# Designing an antibody Fv against a DNA methyltransferase

Target, a DNA methyltransferase or one domain of it: MTPFTQDVVALIRAIPAGRVATYGQIARLAGNPRAARQVVRILHSMSQAERLPWHRVVNAKGEISQGIEQQLALEAKGIVFQSDGKLVLPDYQM

Starting Fv, with VH and VL each numbered sequentially: VH: QVQLVQSGAEVKKPGASVKVSCKASGYTNDFDQIHWVRQAPGQGLEWMGYIIMGPAIVKYNEKFKGKATMTSDTSASTAYMELSSLRSDDTAVYYCARIDINSLGLLYWGQGTTVTVSS VL: DIVMTQSPSTLSASVGDRVTITCKASQSIYDFLAWYQQKPGKAPKLLISDATTLQSGVPSRFSGSGSGTEFTLTISSLQPDDFATYFCQQFGTVTSTFGQGTKLEIK

Predicted starting complex, target first:
Amino acid sequence: MTPFTQDVVALIRAIPAGRVATYGQIARLAGNPRAARQVVRILHSMSQAERLPWHRVVNAKGEISQGIEQQLALEAKGIVFQSDGKLVLPDYQM
Amino acid sequence: QVQLVQSGAEVKKPGASVKVSCKASGYTNDFDQIHWVRQAPGQGLEWMGYIIMGPAIVKYNEKFKGKATMTSDTSASTAYMELSSLRSDDTAVYYCARIDINSLGLLYWGQGTTVTVSS
Amino acid sequence: DIVMTQSPSTLSASVGDRVTITCKASQSIYDFLAWYQQKPGKAPKLLISDATTLQSGVPSRFSGSGSGTEFTLTISSLQPDDFATYFCQQFGTVTSTFGQGTKLEIK
Repeated sequence: MTPFTQDVVALIRAIPAGRVATYGQIARLAGNPRAARQVVRILHSMSQAERLPWHRVVNAKGEISQGIEQQLALEAKGIVFQSDGKLVLPDYQM
Repeated sequence: QVQLVQSGAEVKKPGASVKVSCKASGYTNDFDQIHWVRQAPGQGLEWMGYIIMGPAIVKYNEKFKGKATMTSDTSASTAYMELSSLRSDDTAVYYCARIDINSLGLLYWGQGTTVTVSS
Repeated sequence: DIVMTQSPSTLSASVGDRVTITCKASQSIYDFLAWYQQKPGKAPKLLISDATTLQSGVPSRFSGSGSGTEFTLTISSLQPDDFATYFCQQFGTVTSTFGQGTKLEIK
């Protein structure tokens, strides 16, 4: 695991229940602000093996990428989705 | 408003160590980076590294690995930077600063801690 | 590490002058550059982030431009309060670096 990947994994693991982070936010915190796509790839490749709370990562518009499974997981922790399927980022972003 | 308050000035002899504290108050986020920046007398700013308190992620400028140790006490909202095996060329003002992660700039700065190393 | 080179190292100017300070990066840092003002005995103050974004409370006579490897801080009409040392800082990689500084002196 590269240092960047280690930091991304640690940051995602640290997202509290009821909070979300954006892919870009994780990339910036891990010290590579251009690497949001790399964060997406890390989530796809490592979430199961590392048991990451992958559902707590959303895009900059508050949109989810993994459909109803992700939505239900977030709702179970108190996040409310609007009728358009987006969450209000300022309310939940860490 | 976010405030960073650093511990007071230190006078040390060569070979000693010093631990500088940086207490954050106001709105704080345990996932923001707390940076440490050195400024020797009459010199420019030198980036030493950062810590993210929640996940305890630490990044060092290679120049300061083995010299500086960055730690934190998340419950006290306090970051620490310890300098070991002090030499006279470690004499400087040491700042902590909190990044604005959305704009990638050091927006909030501590007042600085002067460390003087002399025989 | 990305080397940030500021020019000039010292700049003498009069109140009312237009002042330009340049930072060059040894490789592309996109727009991940900040500018700071520092007065003697004080902590640096963030002026500009993301190469061009003026921070709240900073006078509009300050502006930033550039991307990639070359960046410019401009003061459109120099005021007495602007005599200070200016630094750039890059955030394009994990290892951040400062430029060496530009001292802006009254003349």

Every structure and effect on binding here is a computational prediction, not a measurement.

## Variant 1

Would VH p.Ile101Val + VL p.Phe32Tyr loosen the antibody's grip on the target?

Yes, the predicted grip loosens greatly. Originally, VH Ile101 lies against target Arg28 and Leu29, its backbone hydrogen-bonding to Arg28, while VL Phe32 meets target Pro33 and Arg34. The variant cannot be placed reliably, so contacts do not explain why two conservative changes cost so much.

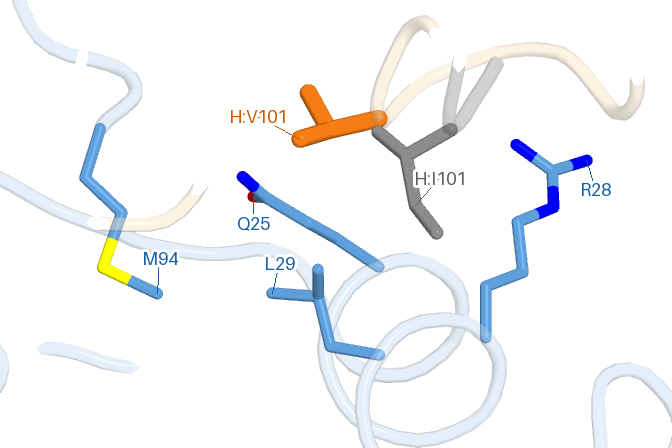
VH p.Ile101Val near target Arg28 and Leu29, with the old side chain gray, the new one orange and target residues blue. These views use one predicted model apiece and draw its polar contacts as dashes; a bond that most other predictions lack is treated as absent in the text.

## Variant 2

Would you expect VL p.Phe32Tyr + VL p.Gly92Ala to destabilise the complex?

No, it is predicted to be stabilised, and both changes carry forward. VL Tyr32 keeps the ring contacts with target Pro33 and Arg34. VL Ala92 brushes target Gly31, Asn32 and Pro33, where glycine grazed only Pro33. Alanine may steady the loop, but neither change can be credited alone.

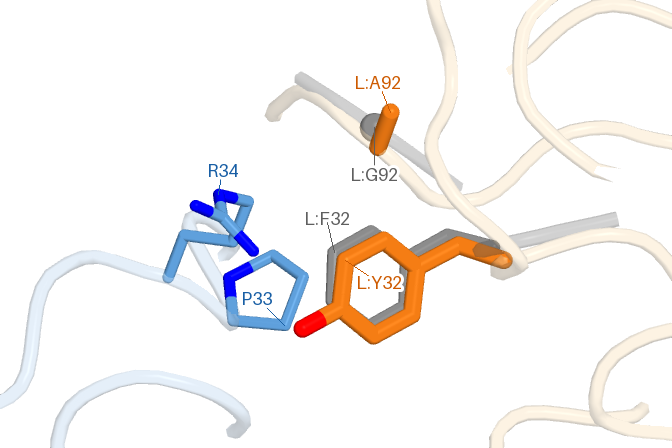
VL p.Phe32Tyr + VL p.Gly92Ala beside target Pro33 and Arg34.

## Variant 3

Is VH p.Gln33Thr + VH p.Tyr50Met affinity-enhancing, affinity-reducing or neutral?

It is computed to be strongly affinity-reducing against the best design so far. VH Gln33 normally hydrogen-bonds to the backbone of target Leu29, and VH Tyr50 skims target Leu29, Ala30 and Gly31. No dependable arrangement emerges, perhaps because threonine is too short for that bond.

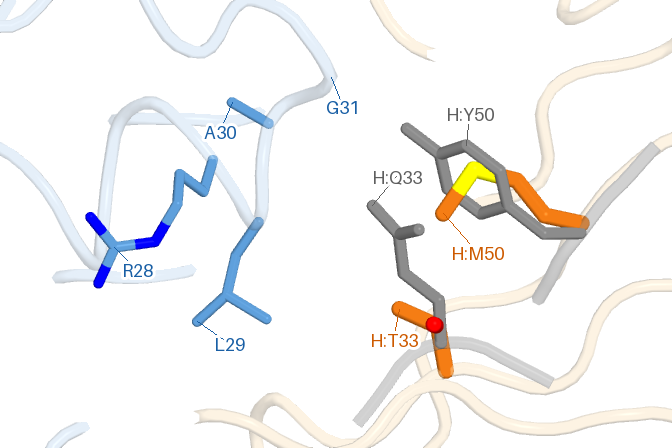
VH p.Gln33Thr + VH p.Tyr50Met overlaid on the earlier design's pose, near target Leu29, Ala30 and Gly31.

## Variant 4

Does VH p.Leu104Tyr + VL p.Tyr32Leu improve binding, or is it a liability?

It is a major predicted liability. VH Leu104 rests on target Arg28 and Pro33, and VL Tyr32 on target Pro33 and Arg34. Exchanging ring and branched shapes may spoil the fit around that proline, though the new contacts are uncertain.

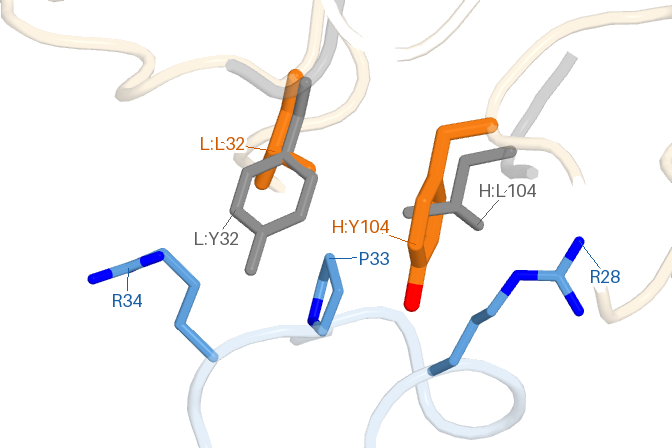
VH p.Leu104Tyr + VL p.Tyr32Leu with target Arg28, Pro33 and Arg34.

## Variant 5

What does VH p.Ile101Tyr + VL p.Val94Leu do to binding?

It sharply weakens predicted binding. Both original residues combine close packing with a backbone hydrogen bond, VH Ile101 to target Arg28 and VL Val94 to target Gly31. Larger side chains could push those bonds apart, but the variant's geometry is unresolved.

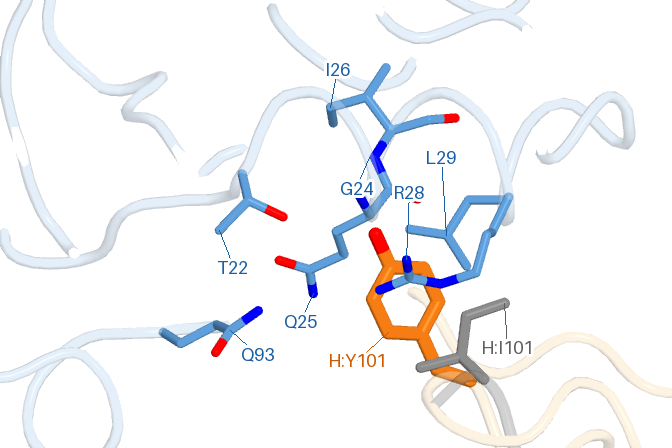
VH p.Ile101Tyr overlaid on the earlier design's pose, near target Gln25, Arg28 and Leu29.

## Variant 6

If VL p.Tyr32Asp + VL p.Phe91Arg were made, would it lose grip?

Yes, its modelled grip is far looser. Beforehand, VL Tyr32 sits against target Pro33 and Arg34, and VL Phe91 grazes that proline. Charged groups probably suit its nonpolar ring less well than aromatics do, though no trustworthy structure confirms this.

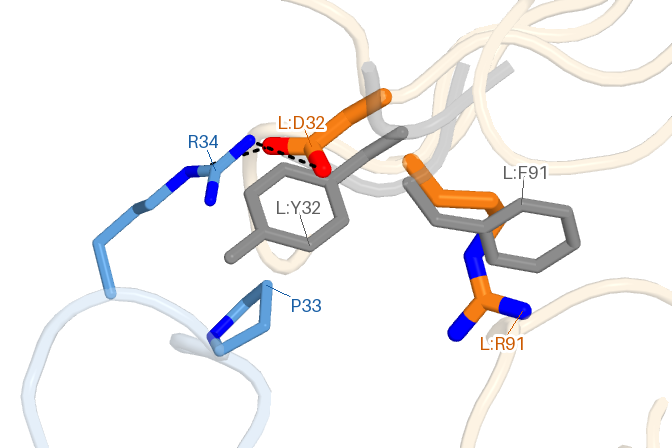
VL p.Tyr32Asp + VL p.Phe91Arg beside target Pro33 and Arg34.

## Variant 7

Should VH p.Leu104Pro + VL p.Ala92Ser destabilise the complex?

Yes, severe destabilisation is predicted, with no clear binding position. Proline may bend the loop that holds VH Leu104 against target Arg28 and Pro33. Serine adds polarity where VL Ala92 lightly meets target Gly31 through Pro33.

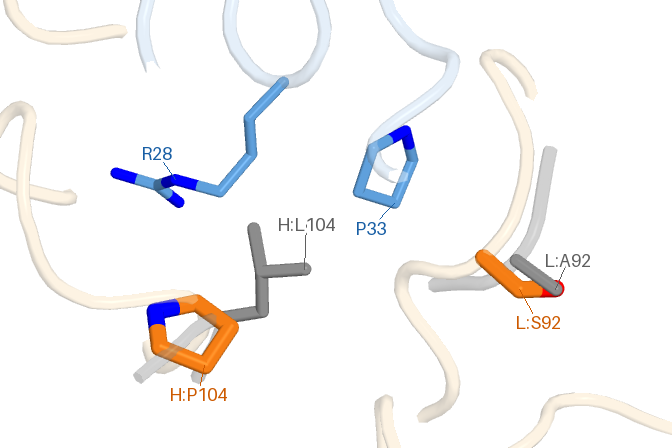
VH p.Leu104Pro + VL p.Ala92Ser near target Arg28 and Pro33.

## Variant 8

How would you classify the effect of VH p.Lys59His + VH p.Leu104Gln on affinity?

It is predicted to be strongly affinity-reducing. VH Lys59 forms a salt bridge with target Asp7, which the shorter, mostly neutral histidine is unlikely to keep. Glutamine puts a polar group where VH Leu104 meets target Arg28 and Pro33. Neither replacement can be located with confidence.

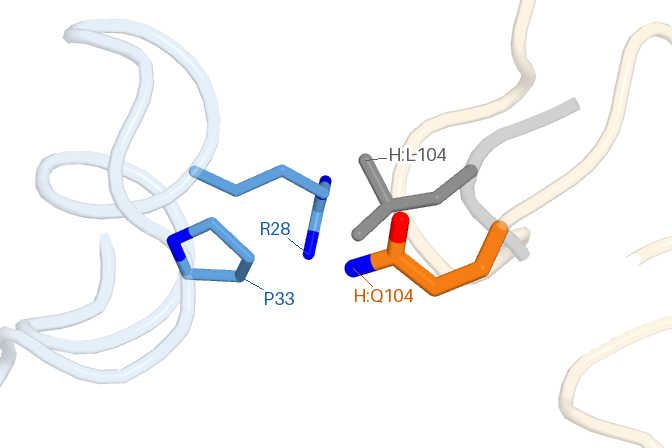
VH p.Leu104Gln beside target Arg28 and Pro33.

## Variant 9

Is VH p.Leu104Asp + VL p.Thr93His an improvement or a liability?

It is computed to be a serious liability. Aspartate might seem a partner for target Arg28, but probably cannot reproduce the nonpolar contact of VH Leu104 with that residue and target Pro33. VL Thr93 only skims target Gly31. The variant's own contacts remain unknown.

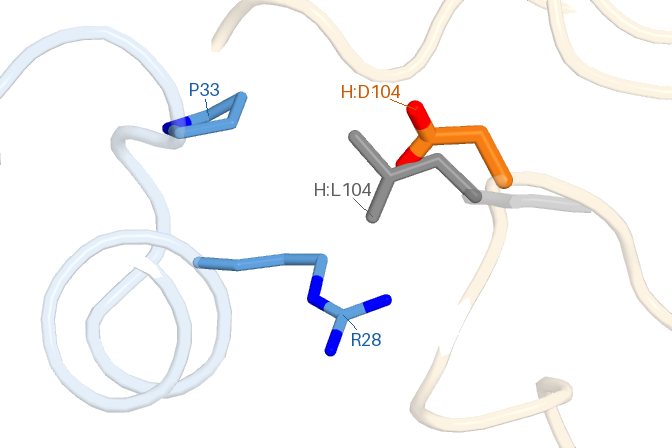
VH p.Leu104Asp beside target Arg28 and Pro33.

## Variant 10

How does binding respond to VH p.Phe31Ile + VH p.Gln33Trp?

It is expected to weaken greatly, and no reliable complex emerges. VH Phe31 covers target Ala14, Pro16 and Met94, a nonpolar patch that isoleucine may fill less well. Bulky tryptophan probably forfeits the hydrogen bond from VH Gln33 to target Leu29.

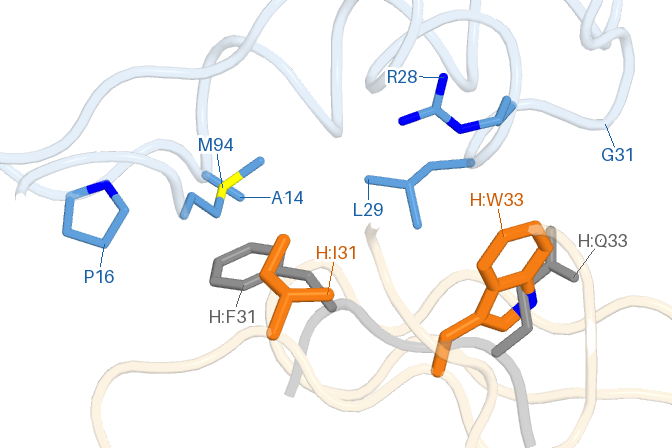
VH p.Phe31Ile + VH p.Gln33Trp among target Ala14, Pro16, Leu29 and Met94.

## Variant 11

Would the antibody lose grip with VL p.Tyr30Glu + VL p.Ala92Phe?

Yes, its predicted grip loosens drastically. Glutamate offers charge but removes the flat VL Tyr30 ring lying against target Arg34. Phenylalanine may crowd target Gly31 through Pro33, which VL Ala92 merely brushes. Without a dependable structure, both explanations are tentative.

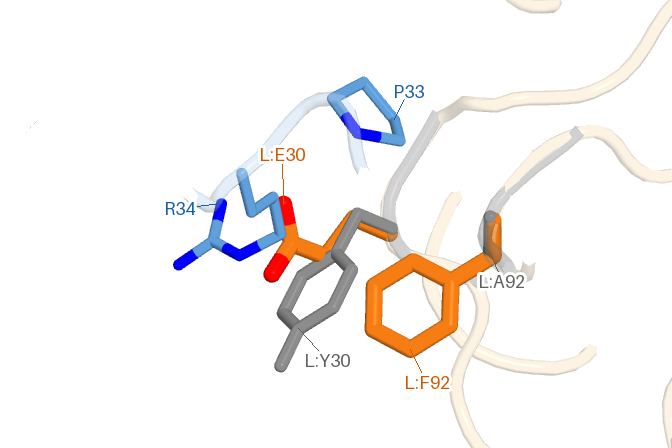
VL p.Tyr30Glu + VL p.Ala92Phe overlaid on the earlier design's pose, near target Pro33 and Arg34.

## Variant 12

Would you expect VH p.Ile52Arg + VL p.Tyr32Phe to destabilise the complex?

Yes, the modelled complex is far less stable and its arrangement unclear. VH Ile52 touches target Leu29, a hydrophobic setting likely to resist arginine's charge. The VL change restores the starting residue opposite target Pro33 and Arg34, making arginine the likelier, though unproven, cause.

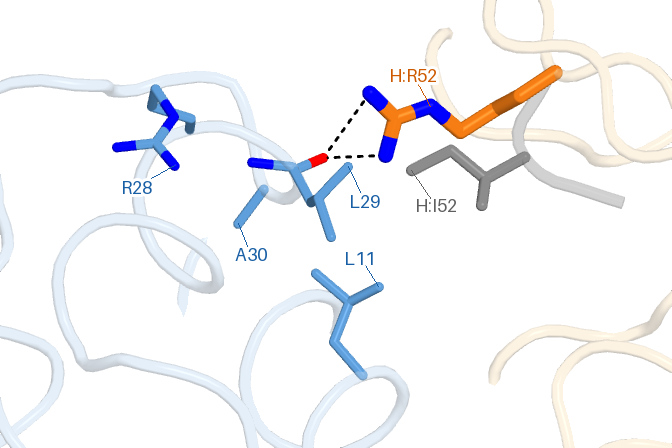
VH p.Ile52Arg near target Leu11 and Leu29.

## Variant 13

Does VH p.Ile101Val + VL p.Asp31Lys enhance affinity, reduce it or leave it alone?

It reduces predicted affinity. VH Val101 keeps the backbone bond to target Arg28 and the contact with target Leu29, but no longer packs against Arg28. That loss may outweigh a contact VH Ile52 gains with target Leu11. Neither residue at VL 31 steadily touches the target, although the charge reversal could still matter.

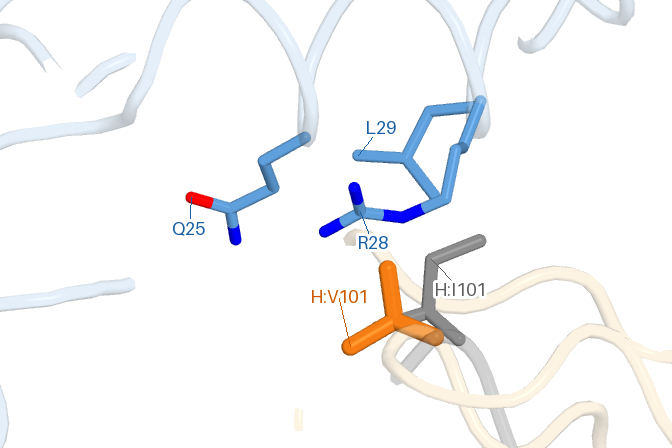
VH p.Ile101Val with target Gln25, Arg28 and Leu29.

## Variant 14

Does VH p.Asn29His + VH p.Val58Ile improve binding, or is it a liability?

It improves predicted binding, and both changes join the best design so far. VH 29 grazes target Met94 before and after, while VH 58 makes no lasting target contact. The benefit may be indirect: VH Phe31 leaves target Pro16 and gains the hydrophobic target residues Leu11, Ile15 and Leu29.

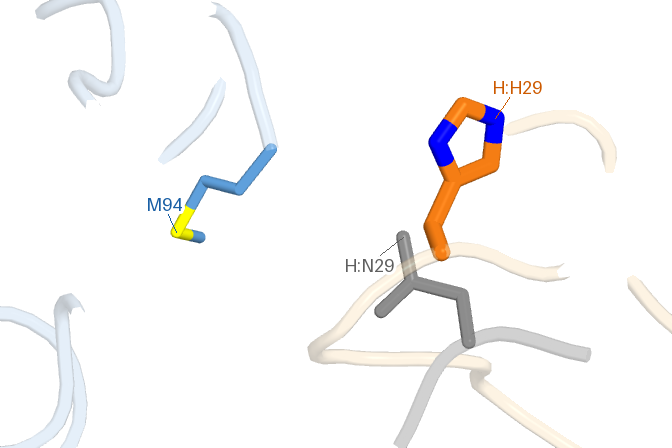
VH p.Asn29His beside target Met94.

## Variant 15

What does VH p.Ile57Thr + VL p.Tyr30Trp do to binding?

It greatly weakens computed binding, leaving the antibody's placement uncertain. Threonine offers less nonpolar surface where VH Ile57 meets target Asp7 and Leu11. Tryptophan may be too large to replace VL Tyr30 against target Arg34.

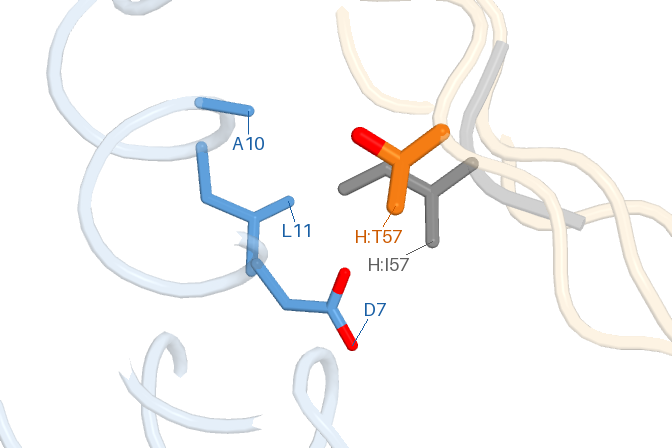
VH p.Ile57Thr near target Asp7, Ala10 and Leu11.

## Variant 16

If VH p.Asn102Asp + VH p.Leu104Asp were made, would it lose grip?

Yes, a much looser grip is predicted, with no settled binding mode. VH Asn102 just reaches target Arg28, while VH Leu104 presses against target Arg28 and Pro33. As in variant 9, negative charge seems a poor substitute for that packing.

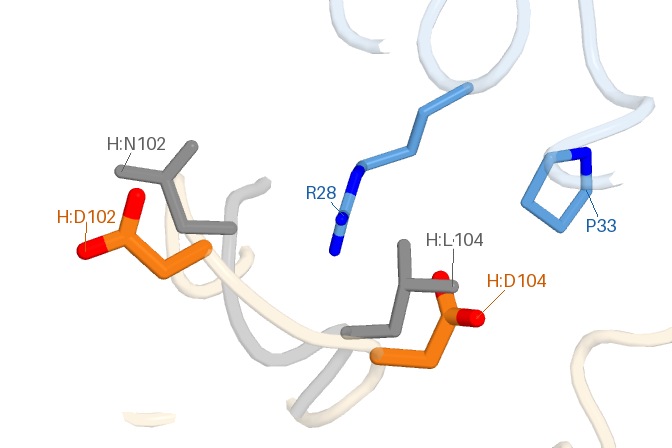
VH p.Asn102Asp + VH p.Leu104Asp beside target Arg28 and Pro33.

## Variant 17

Should VH p.His29Ser + VH p.Asp30Pro destabilise the complex?

No, it is predicted to be greatly stabilised, and both changes are kept. VH Asp30 had a salt bridge with target Arg19, whereas VH Pro30 nestles against target Pro16 and Met94. VH Ser29, like histidine, only brushes Met94. Nonpolar contact and a stiffer loop may outweigh the lost bridge, though serine could also contribute.

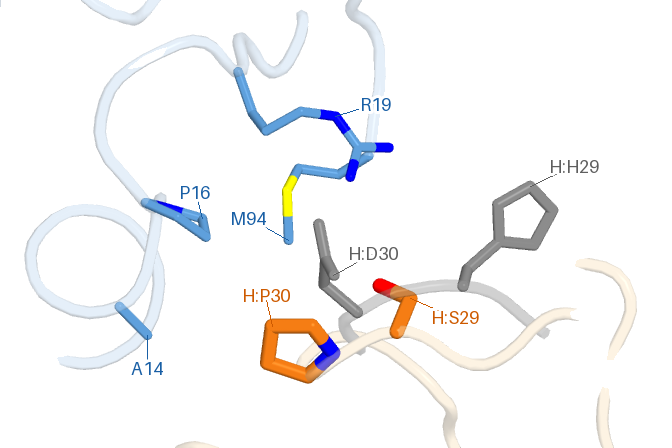
VH p.His29Ser + VH p.Asp30Pro near target Pro16, Arg19 and Met94.

## What this target wants from a binder

Variant 17 is the best overall, with far better predicted binding than the start. It carries VH p.Asn29Ser + VH p.Asp30Pro + VH p.Val58Ile + VL p.Phe32Tyr + VL p.Gly92Ala.

Final Fv: VH: QVQLVQSGAEVKKPGASVKVSCKASGYTSPFDQIHWVRQAPGQGLEWMGYIIMGPAIIKYNEKFKGKATMTSDTSASTAYMELSSLRSDDTAVYYCARIDINSLGLLYWGQGTTVTVSS VL: DIVMTQSPSTLSASVGDRVTITCKASQSIYDYLAWYQQKPGKAPKLLISDATTLQSGVPSRFSGSGSGTEFTLTISSLQPDDFATYFCQQFATVTSTFGQGTKLEIK

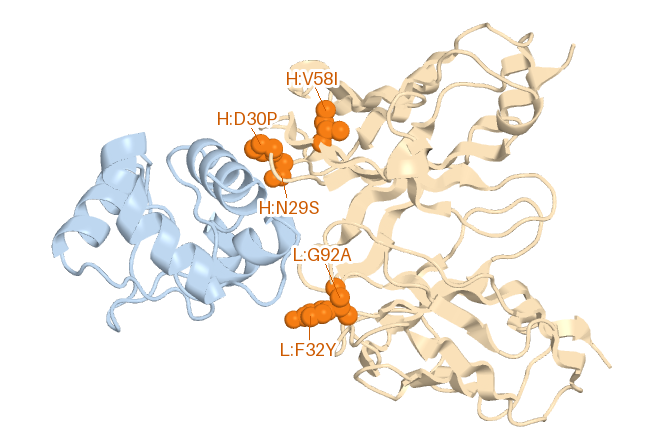
The final complex, with the target pale blue, the binder pale orange and side chains that differ from the start as orange spheres.

The predictions favor nonpolar side chains at VH Pro30, Phe31, Ile52, Pro55 and Ile57, together covering target Ala10, Leu11, Ala14, Ile15, Pro16, Leu29 and Met94. They favor branched hydrophobics at VH Ile101 and Leu104 against target Arg28, and aromatic rings at VL Tyr30 and Tyr32 around target Pro33 and Arg34.

Polar anchors complete the modelled interface: VH Lys59 pairs with target Asp7, while VH Gln33, VH Ile101 and VL Val94 make hydrogen bonds involving backbone atoms with target Leu29, Arg28 and Gly31, respectively.

Because changes come in pairs, single-position lessons remain inferences. Still, the predictions favor preserving this core and adjusting its edges. They disfavor replacing VH Leu104, disturbing the polar anchors, or trading packing residues for charged ones, even beside the target's arginines.